Shaping a nanobody against an actinomycete carrier domain

The target is a carrier domain-containing protein from Actinomycetes, possibly just one domain of it. Its binding site combines a helix rich in leucines and glutamates with a neighboring strand and loops, including a tryptophan at the end of the chain.

Target sequence: MTAPEAQVDTELRPRVVEAMTEVIARLSERDGPVTEDMDMADELGLSSSLGLELLLEVEERLGVQIDVENMRTDELRTVGQLATFIASHCRPW

Starting binder, a 115-residue nanobody: QLQLVESGGGLVQAGGSMRLSCAASRNSGISYMGWHRQAPGKQRELVAKIGRTRIKYADSVKGRFTISRDNTKNTVYLQMNSLKVEDTAVYYCAAYELLSGRQYWGQGTQVTVSS

Backbone model:
């Protein structure tokens, strides 16, 4: 028996992707575009402290509070996976 | 692990002004800081909160209170103007840490507005 699955806000998700991409481009040392398929740690070099900064910046840019209670970091490896989590686990600020 | 030290407070005449300060031992991982208050016999209520740029006020204090922060000192201020007897309460500094989901509280400072 699994908990009910949170609904992805399909209007919010593109905004989350855009915000994440812009923040990662600033925090990352790599050249080239940031895409949803990229692994945040292995391909983009984001440490846990930079990952926290990413979340805080996304909250600020989008005016939301992200609920991290059920966040499973071993299942949220790519930019797209985290974007989906955020778009389904936040509330207005 | 996160400590909040409040200062300010005291007795003031209605119509007067007062400024509260709250210094945090760190600012990393903090989503927002703010102020709550609790009057005798009432539930603690949000007064104001401030993120990096976003600010929210309770309706009862809009236009009279101003929250601000000095990131170089990890300090948040609450400027309270046009004080009313109804503003009498213990004022608590609060900070919300994103990854833990924890809200940290100061010890509180009494504000008493006399007519």
């Amino acid at each position: 028996m699994t908990a009910p699955e949170a609904q992805v806000d399909t209007e919010l998700r593109p905004r989350v992707v855009e915000a994440m991409t812009e923040v990662i481009a600033r925090l990352s040392e790599r050249d080239g575009p940031v895409t949803e398929d990229m692994d945040m740690a292995d391909e983009l070099g984001l440490s846990s402290s930079l990952g926290l900064e990413l979340l805080l910046e996304v909250e600020e840019r989008l005016g939301v509070q992200i609920d991290v209670e059920n966040m499973r970091t071993d299942e949220l490896r790519t930019v797209g996976q985290l974007a989906t989590f955020i778009a389904s686990h936040c509330r207005p600020w | 692990q996160l400590q909040l030290v409040e200062s300010g407070g005291g007795l003031v005449q209605a119509g007067g002004s007062m400024r509260l300060s709250c210094a945090a031992s760190r600012n990393s991982g903090i989503s927002y800081m703010g102020w709550h208050r609790q009057a005798p016999g009432k539930q603690r209520e949000l007064v104001a909160k401030i993120g990096r740029t976003r600010i929210k006020y309770a309706d009862s204090v809009k236009g009279r209170f101003t929250i601000s922060r000095d990131n170089t000192k990890n300090t948040v201020y609450l400027q309270m103007n046009s004080l009313k007897v109804e503003d009498t309460a213990v004022y608590y500094c609060a900070a919300y840490e994103l990854l833990s989901g924890r809200q940290y509280w100061g010890q509180g400072t009494q504000v008493t507005v006399s007519s």

Numbering runs sequentially along each chain, without an antibody scheme. All structures and binding outcomes here are computed predictions, not measurements.

At the start, the binder's Leu98 and Leu99, in CDR3, lie against the target helix's leucines. In CDR2, Arg52, Thr53 and Arg54 meet its glutamates, while Ser31 in CDR1 hydrogen-bonds to target Glu59. Binder Tyr32, Lys49, Arg54 and Lys56 gather around target Trp93. Each design is compared with its parent, the best design so far, and every change is in the binder.

1. Does changing glycine 29 to histidine, tyrosine 32 to leucine and arginine 54 to leucine raise binding? It doesn't; predicted binding falls sharply. In the parent, Tyr32 and Arg54 both rest on target Trp93, and Arg54 hydrogen-bonds to the backbone of target Glu60. Leucine offers neither a ring nor a polar side chain, but the variant has no reliable modelled position, so the cause stays open.

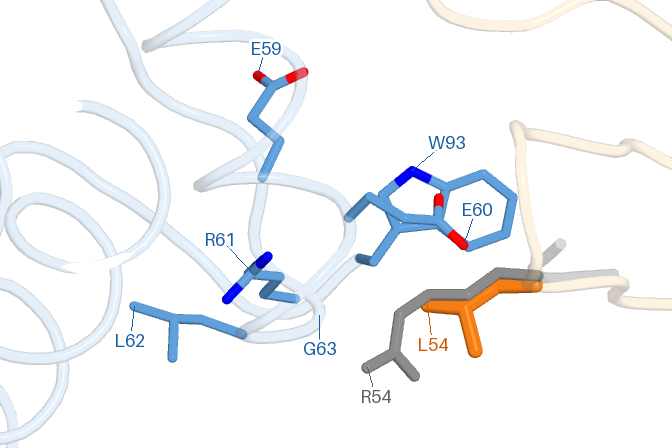
Arginine 54 to leucine, overlaid on the parent's pose near target Glu60, Gly63 and Trp93, with the old side chain gray, the new one orange and target residues blue. In every panel, a dashed line is a polar contact in that particular model; only those that persist from model to model count as bonds in the text.

2. Is the leucine 98 to phenylalanine variant a poorer binder than the parent? Yes, it is predicted to be much poorer. Leu98 nestles among target Leu55, Leu56, Glu59 and Val68, and with phenylalanine no convincing complex emerges. The larger ring may be hard to accommodate with the rest of this parent unchanged.

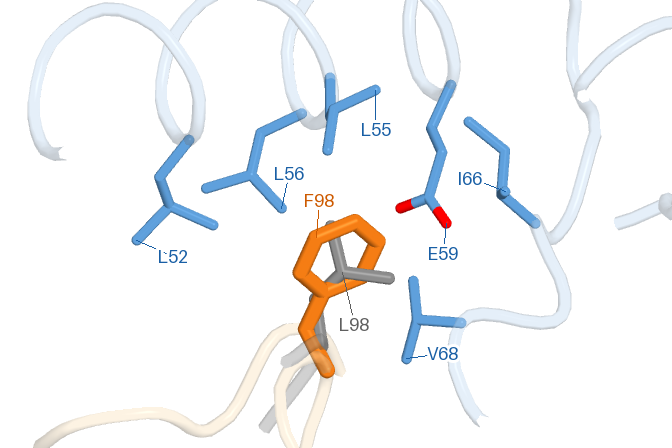
Leucine 98 to phenylalanine, beside target Leu55, Leu56, Glu59 and Val68.

3. How is binding affected by changing lysine 49 to tyrosine? Negatively, and by a wide predicted margin. Lys49 lies against target Trp93, where a flexible, positive side chain suits the electron-rich ring. A rigid, neutral tyrosine may fit poorly there, though its placement is too uncertain to tell.

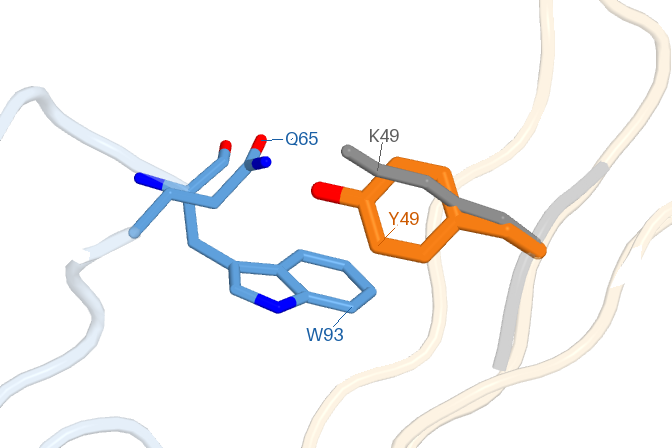
Lysine 49 to tyrosine, overlaid on the parent's pose near target Gln65 and Trp93.

4. Does changing glycine 51 to arginine, arginine 52 to threonine and leucine 98 to phenylalanine make a weaker or stronger partner? Far weaker, the prediction suggests, with no dependable pose. Threonine cannot reproduce Arg52's salt bridges to target Glu53 and Glu57. However, Phe98 alone already hurts this parent, so the CDR2 changes cannot be judged separately.

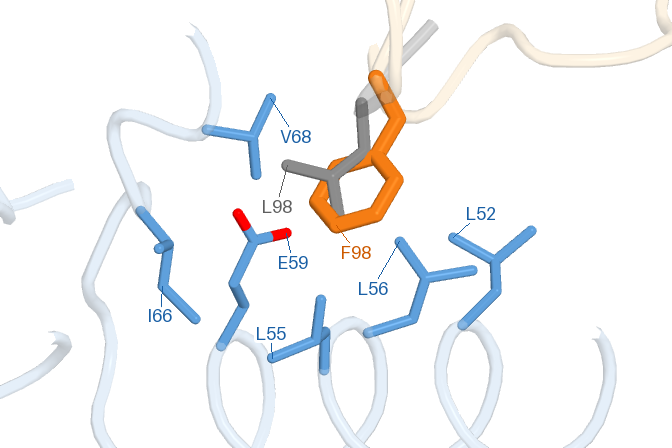
Leucine 98 to phenylalanine, with target Leu52, Leu55, Leu56 and Val68.

5. What is the verdict on lysine 49 to aspartate? Detrimental to predicted binding. A short, negative side chain replaces the long, positive one on target Trp93, and the pose becomes uncertain. Since tyrosine also loses here, lysine's combination of charge and flexible reach probably matters.

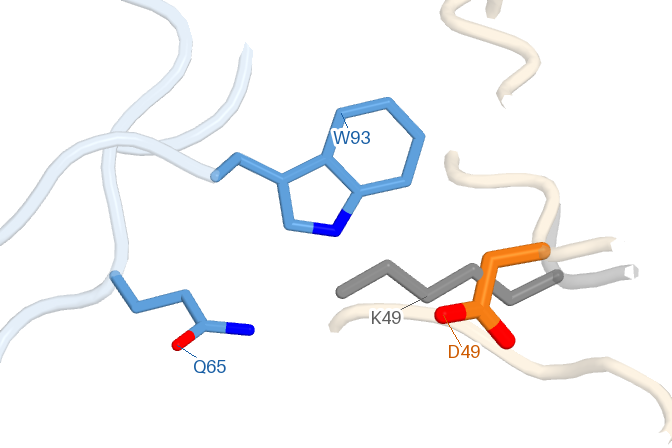
Lysine 49 to aspartate, near target Gln65 and Trp93.

6. Is binding lower or higher after changing serine 31 to histidine, glycine 51 to tyrosine and lysine 56 to tyrosine? Much lower, as computed. In the parent, Ser31 bonds to target Glu59, Lys56 leans on target Trp93, and Gly51 only grazes the surface. The added rings could crowd the interface, but there is no trustworthy pose to confirm it.

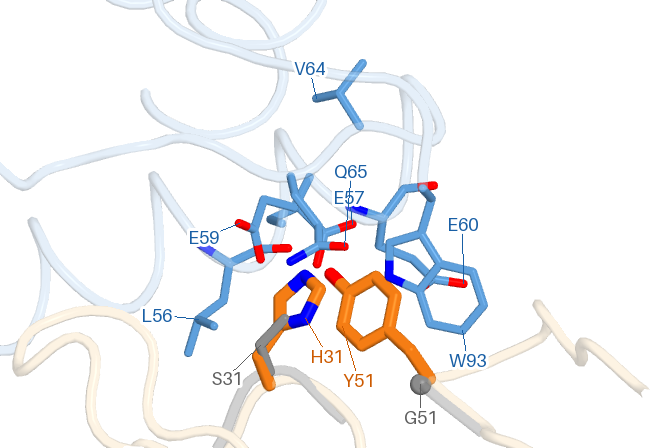
Serine 31 to histidine and glycine 51 to tyrosine, overlaid on the parent's pose near target Glu59, Glu60 and Trp93.

7. Does changing glutamate 97 to threonine raise binding? It does in the prediction, and this design becomes the parent. Neither residue makes lasting contact with the target, but neighboring binder Tyr96 gains hydrogen bonds to the backbone of target Ile66 and Val68. Binder Arg52 and Thr53 meanwhile give up some contact with target Glu60. The benefit seems indirect: threonine may let CDR3 settle differently, or ease repulsion from an acidic target.

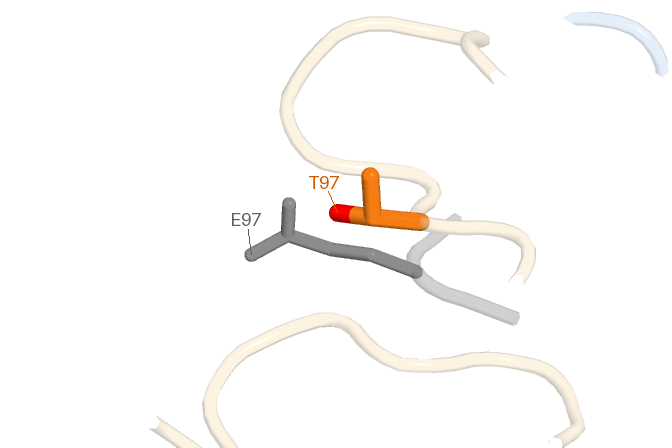
Glutamate 97 to threonine, with no target residue close enough to draw.

8. Does changing tyrosine 32 to arginine, leucine 98 to phenylalanine and leucine 99 to valine give a poorer binder? No, a better one is predicted, and all three changes carry forward. Arg32 keeps tyrosine's packing on target Gln65 and Trp93, adds a hydrogen bond to Gln65, and forms salt bridges with target Glu59 and Asp67, despite the target's positive Arg91 nearby. Phe98 extends leucine's contacts to target Ile66, while Val99 still only brushes target Leu52. Binder Ser31 loses its bond to Glu59, and Tyr96 its bond to Ile66. Phenylalanine hurts the starting nanobody, so its value apparently depends on the changes around it.

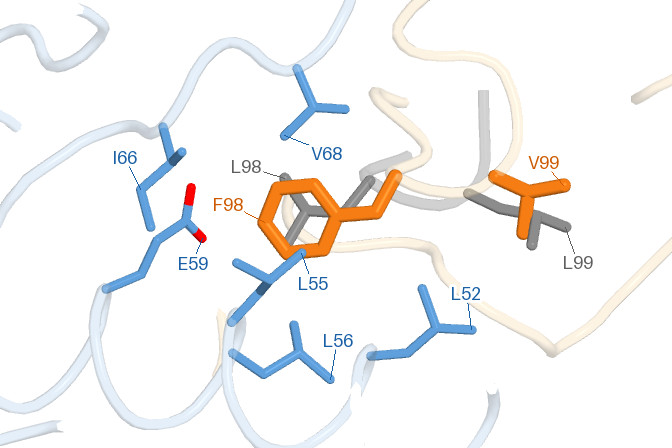
Leucine 98 to phenylalanine and leucine 99 to valine, beside target Leu52, Leu55, Ile66 and Val68.

9. How does binding respond to changing isoleucine 30 to aspartate, arginine 32 to threonine and glycine 51 to alanine? Very negatively in the model, which finds no firm placement. Threonine lacks the charge behind Arg32's salt bridges, and Asp30 puts an acid where isoleucine skims target Leu56. Either could contribute, as could the added methyl group at binder position 51.

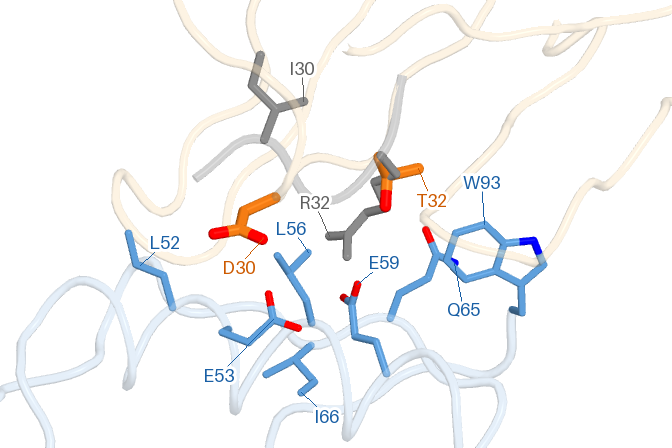
Arginine 32 to threonine and isoleucine 30 to aspartate, overlaid on the parent's pose near target Leu56, Glu59 and Gln65.

10. Is the nanobody a weaker or stronger partner after changing serine 31 to threonine, arginine 54 to methionine and phenylalanine 98 to leucine? Much weaker, it appears from the prediction. Thr31 and Met54 both add packing, but Leu98 no longer reaches target Ile66. Binder Arg32 also loses target Asp67, and binder Arg52 switches its salt bridge from target Glu57 to Glu60. The new contacts seemingly cannot compensate.

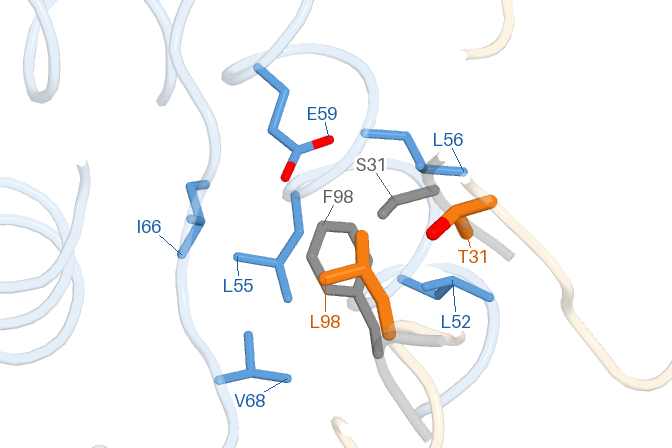
Phenylalanine 98 to leucine and serine 31 to threonine, near target Leu56, Glu59, Ile66 and Val68.

11. What is the verdict on threonine 53 to glutamate? About neutral for predicted binding, so the parent stays. Threonine's side-chain hydrogen bond and packing with target Glu60 disappear, but its backbone bond survives, and binder Arg52 and Arg54 gain backbone bonds to the same glutamate. These may offset the loss.

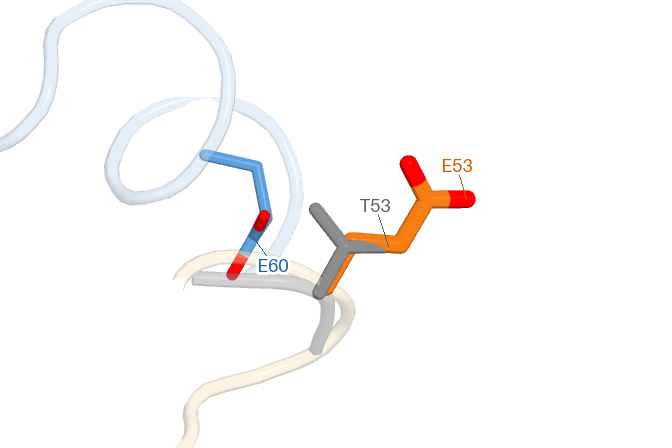
Threonine 53 to glutamate, beside target Glu60.

12. Is binding lower or higher after changing arginine 54 to leucine, isoleucine 55 to threonine and serine 100 to aspartate? Higher, by prediction, and this becomes the parent. Leu54 trades arginine's hydrogen bond to the backbone of target Glu60 for packing against that residue, while staying on target Gly63 and Trp93. A nonpolar side chain plausibly suits this spot. Thr55 only skims Trp93 and Asp100 has no consistent contact, but either could help indirectly.

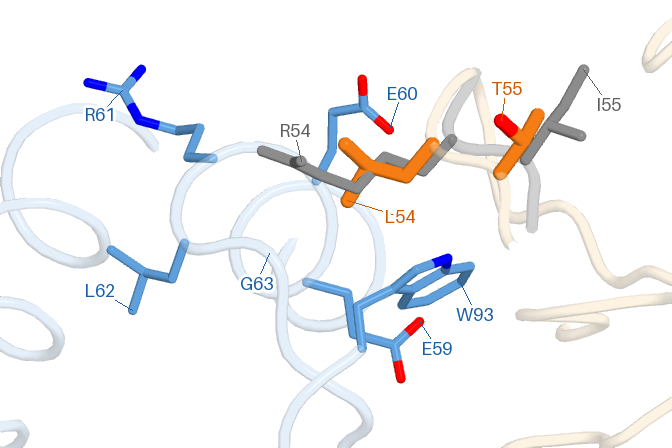
Arginine 54 to leucine and isoleucine 55 to threonine, near target Glu60, Gly63 and Trp93.

13. Does changing phenylalanine 98 to leucine, valine 99 to leucine and aspartate 100 to serine raise binding? It doesn't; computed binding drops steeply. Leu99 sits more closely on target Leu52, but Leu98 loses the ring's contacts with target Glu59 and Ile66. Binder Arg32 also loses a hydrogen bond it makes to Ile66's backbone in this parent. As in design 10, contact with the target's strand looks important.

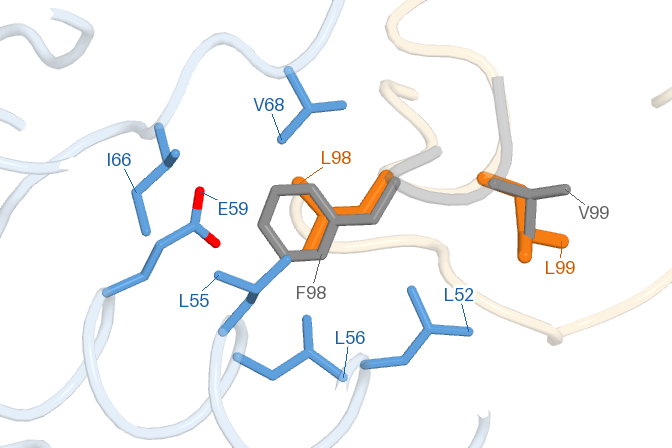
Phenylalanine 98 to leucine and valine 99 to leucine, beside target Leu52, Glu59 and Ile66.

14. Does changing glycine 51 to glutamine, leucine 54 to isoleucine and glycine 101 to alanine give a poorer binder? Yes, far poorer in the model. Gln51 reaches target Glu59, Trp93 and the backbone of Val64, and Ala101 settles against target Val68 and Glu69, while Ile54 loses target Gly63. With so much contact gained, the interface does not readily explain the drop.

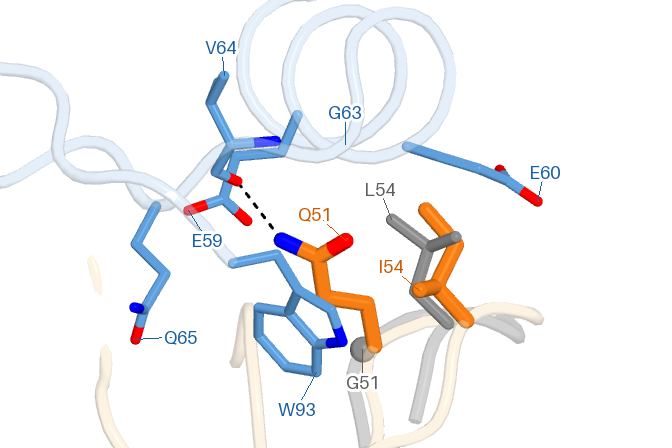
Leucine 54 to isoleucine and glycine 51 to glutamine, near target Glu59, Gly63, Val64 and Trp93.

15. How is binding affected by changing arginine 52 to lysine, threonine 53 to valine and tyrosine 96 to valine? The predicted effect is strongly negative. Lys52 keeps the salt bridge to target Glu57 but misses Glu53. Val53 lacks the hydroxyl that bonds to target Glu60, and Val96 loses tyrosine's bond to the backbone of target Val68. Binder Arg32 and Phe98 also let go of target Asp67 and Ile66 respectively, suggesting a broad loosening.

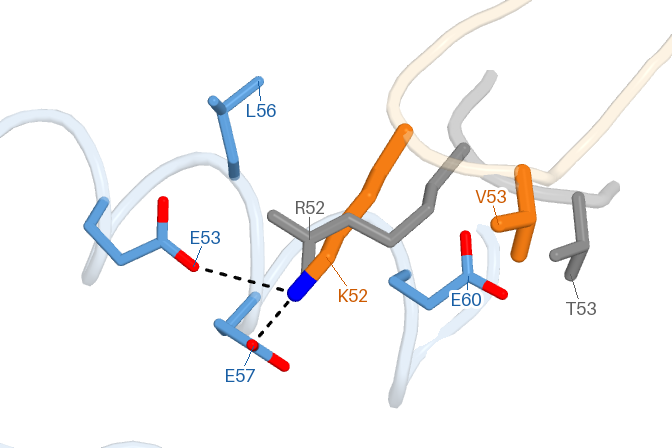
Arginine 52 to lysine and threonine 53 to valine, beside target Glu53, Glu57 and Glu60.

16. Does changing glycine 29 to asparagine, arginine 32 to isoleucine and valine 99 to glutamate make a weaker or stronger partner? A much weaker one is expected, with no clear docking position. Isoleucine cannot supply Arg32's salt bridges or side-chain hydrogen bonds. The other changes put polar groups near target Leu52, which may add to the cost.

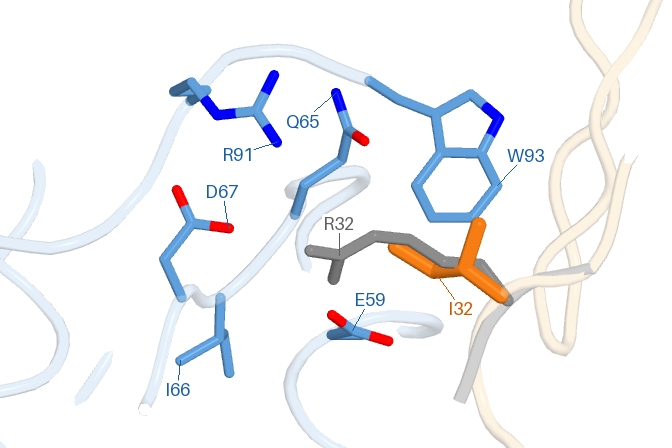
Arginine 32 to isoleucine, overlaid on the parent's pose near target Glu59, Gln65 and Asp67.

17. What is the verdict on serine 31 to arginine, arginine 52 to isoleucine and threonine 53 to glutamine? Highly detrimental, as modelled. Arg31 takes over the bonds to target Glu59 and the Ile66 backbone, while binder Arg32 loses those and its bridge to target Asp67. Ile52 gains packing but forfeits the bridges to target Glu53 and Glu57, and Gln53 keeps only a backbone bond. The new arginine seems to compete with its neighbor.

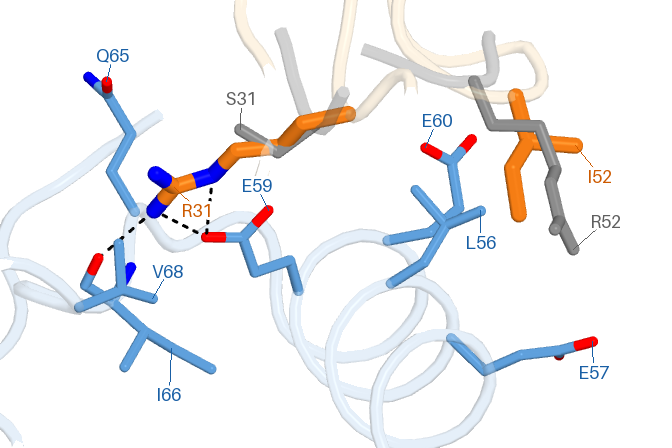
Arginine 52 to isoleucine and serine 31 to arginine, near target Glu57, Glu59, Glu60 and Ile66.

18. Is binding lower or higher after changing arginine 32 to valine? Far lower in the prediction, and the complex is no longer well defined. This single change isolates Arg32's importance in this parent. Short, uncharged valine presumably cannot span target Glu59, Gln65 and Asp67, which also fits the losses in the designs carrying threonine or isoleucine here.

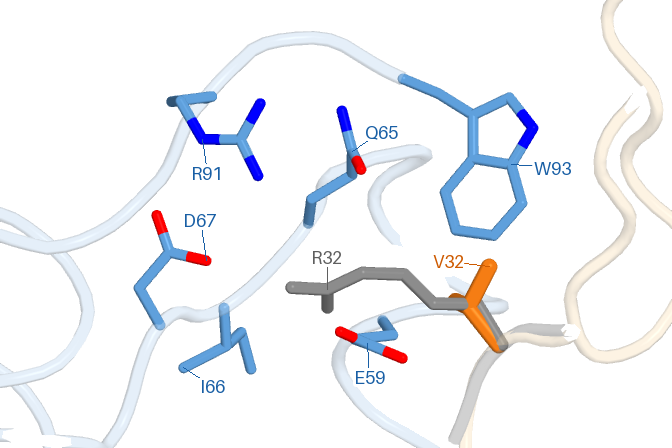
Arginine 32 to valine, overlaid on the parent's pose near target Glu59, Gln65, Asp67 and Trp93.

19. Does changing serine 31 to isoleucine, isoleucine 50 to tryptophan and threonine 53 to arginine raise binding? It doesn't; predicted binding is greatly reduced. In the parent, Ser31 and Ile50 make only glancing contact, while Thr53 fits against target Glu60. All three replacements are bulkier, so crowding is plausible, though the pose is too uncertain to show it.

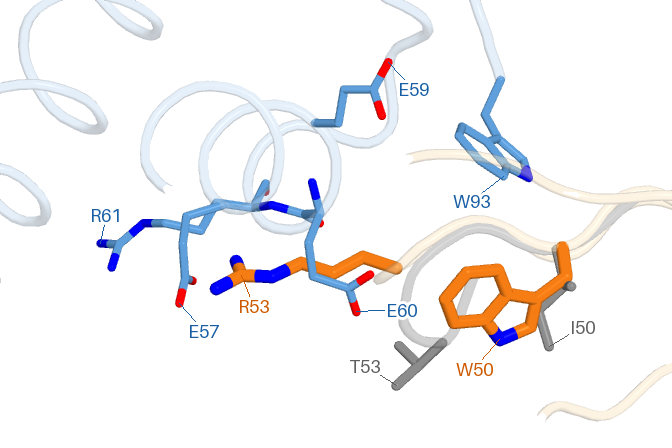
Threonine 53 to arginine and isoleucine 50 to tryptophan, overlaid on the parent's pose near target Glu60, Arg61 and Trp93.

The best overall is design 12, predicted to bind far better than the start, with a confidently modelled interface. It accumulates Thr97 from design 7, then Arg32, Phe98 and Val99 from design 8, and finally Leu54, Thr55 and Asp100.

Final sequence: QLQLVESGGGLVQAGGSMRLSCAASRNSGISRMGWHRQAPGKQRELVAKIGRTLTKYADSVKGRFTISRDNTKNTVYLQMNSLKVEDTAVYYCAAYTFVDGRQYWGQGTQVTVSS

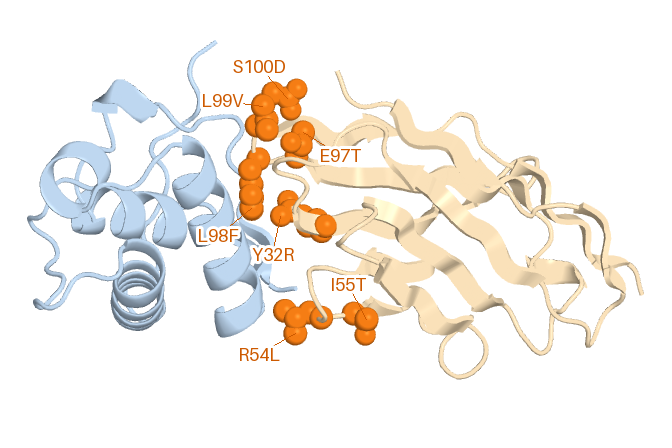
The final complex, with the target pale blue, the binder pale orange and side chains that differ from the start as orange spheres.

The predictions favor long, positive side chains placed to meet the target's acids. Binder Arg32 has the clearest support, linking target Glu59 on the helix to Gln65, Ile66 and Asp67. Binder Arg52 pairs with target Glu53 and Glu57, though it is never changed alone. Around target Trp93, the favored binder has Lys49, Leu54 and Lys56, with lysine preferred over both alternatives tried at 49.

On the target's nonpolar patch of Leu55, Leu56, Ile66 and Val68, the predictions favor binder Phe98, but only in designs that also carry Arg32, Thr97 and Val99. Binder Tyr96 supplies a hydrogen bond to the target's backbone, and neutral threonine beats glutamate next door at 97. Binder position 53 holds target Glu60 partly through its backbone and tolerates glutamate as well as threonine.

The predictions argue against short, uncharged side chains at binder position 32 and, more tentatively, a competing arginine at 31. Every design replacing binder Gly51 also loses heavily, though always alongside other changes. Extra packing is a poor bet when it comes at the expense of the salt bridges or the hold on the target's strand.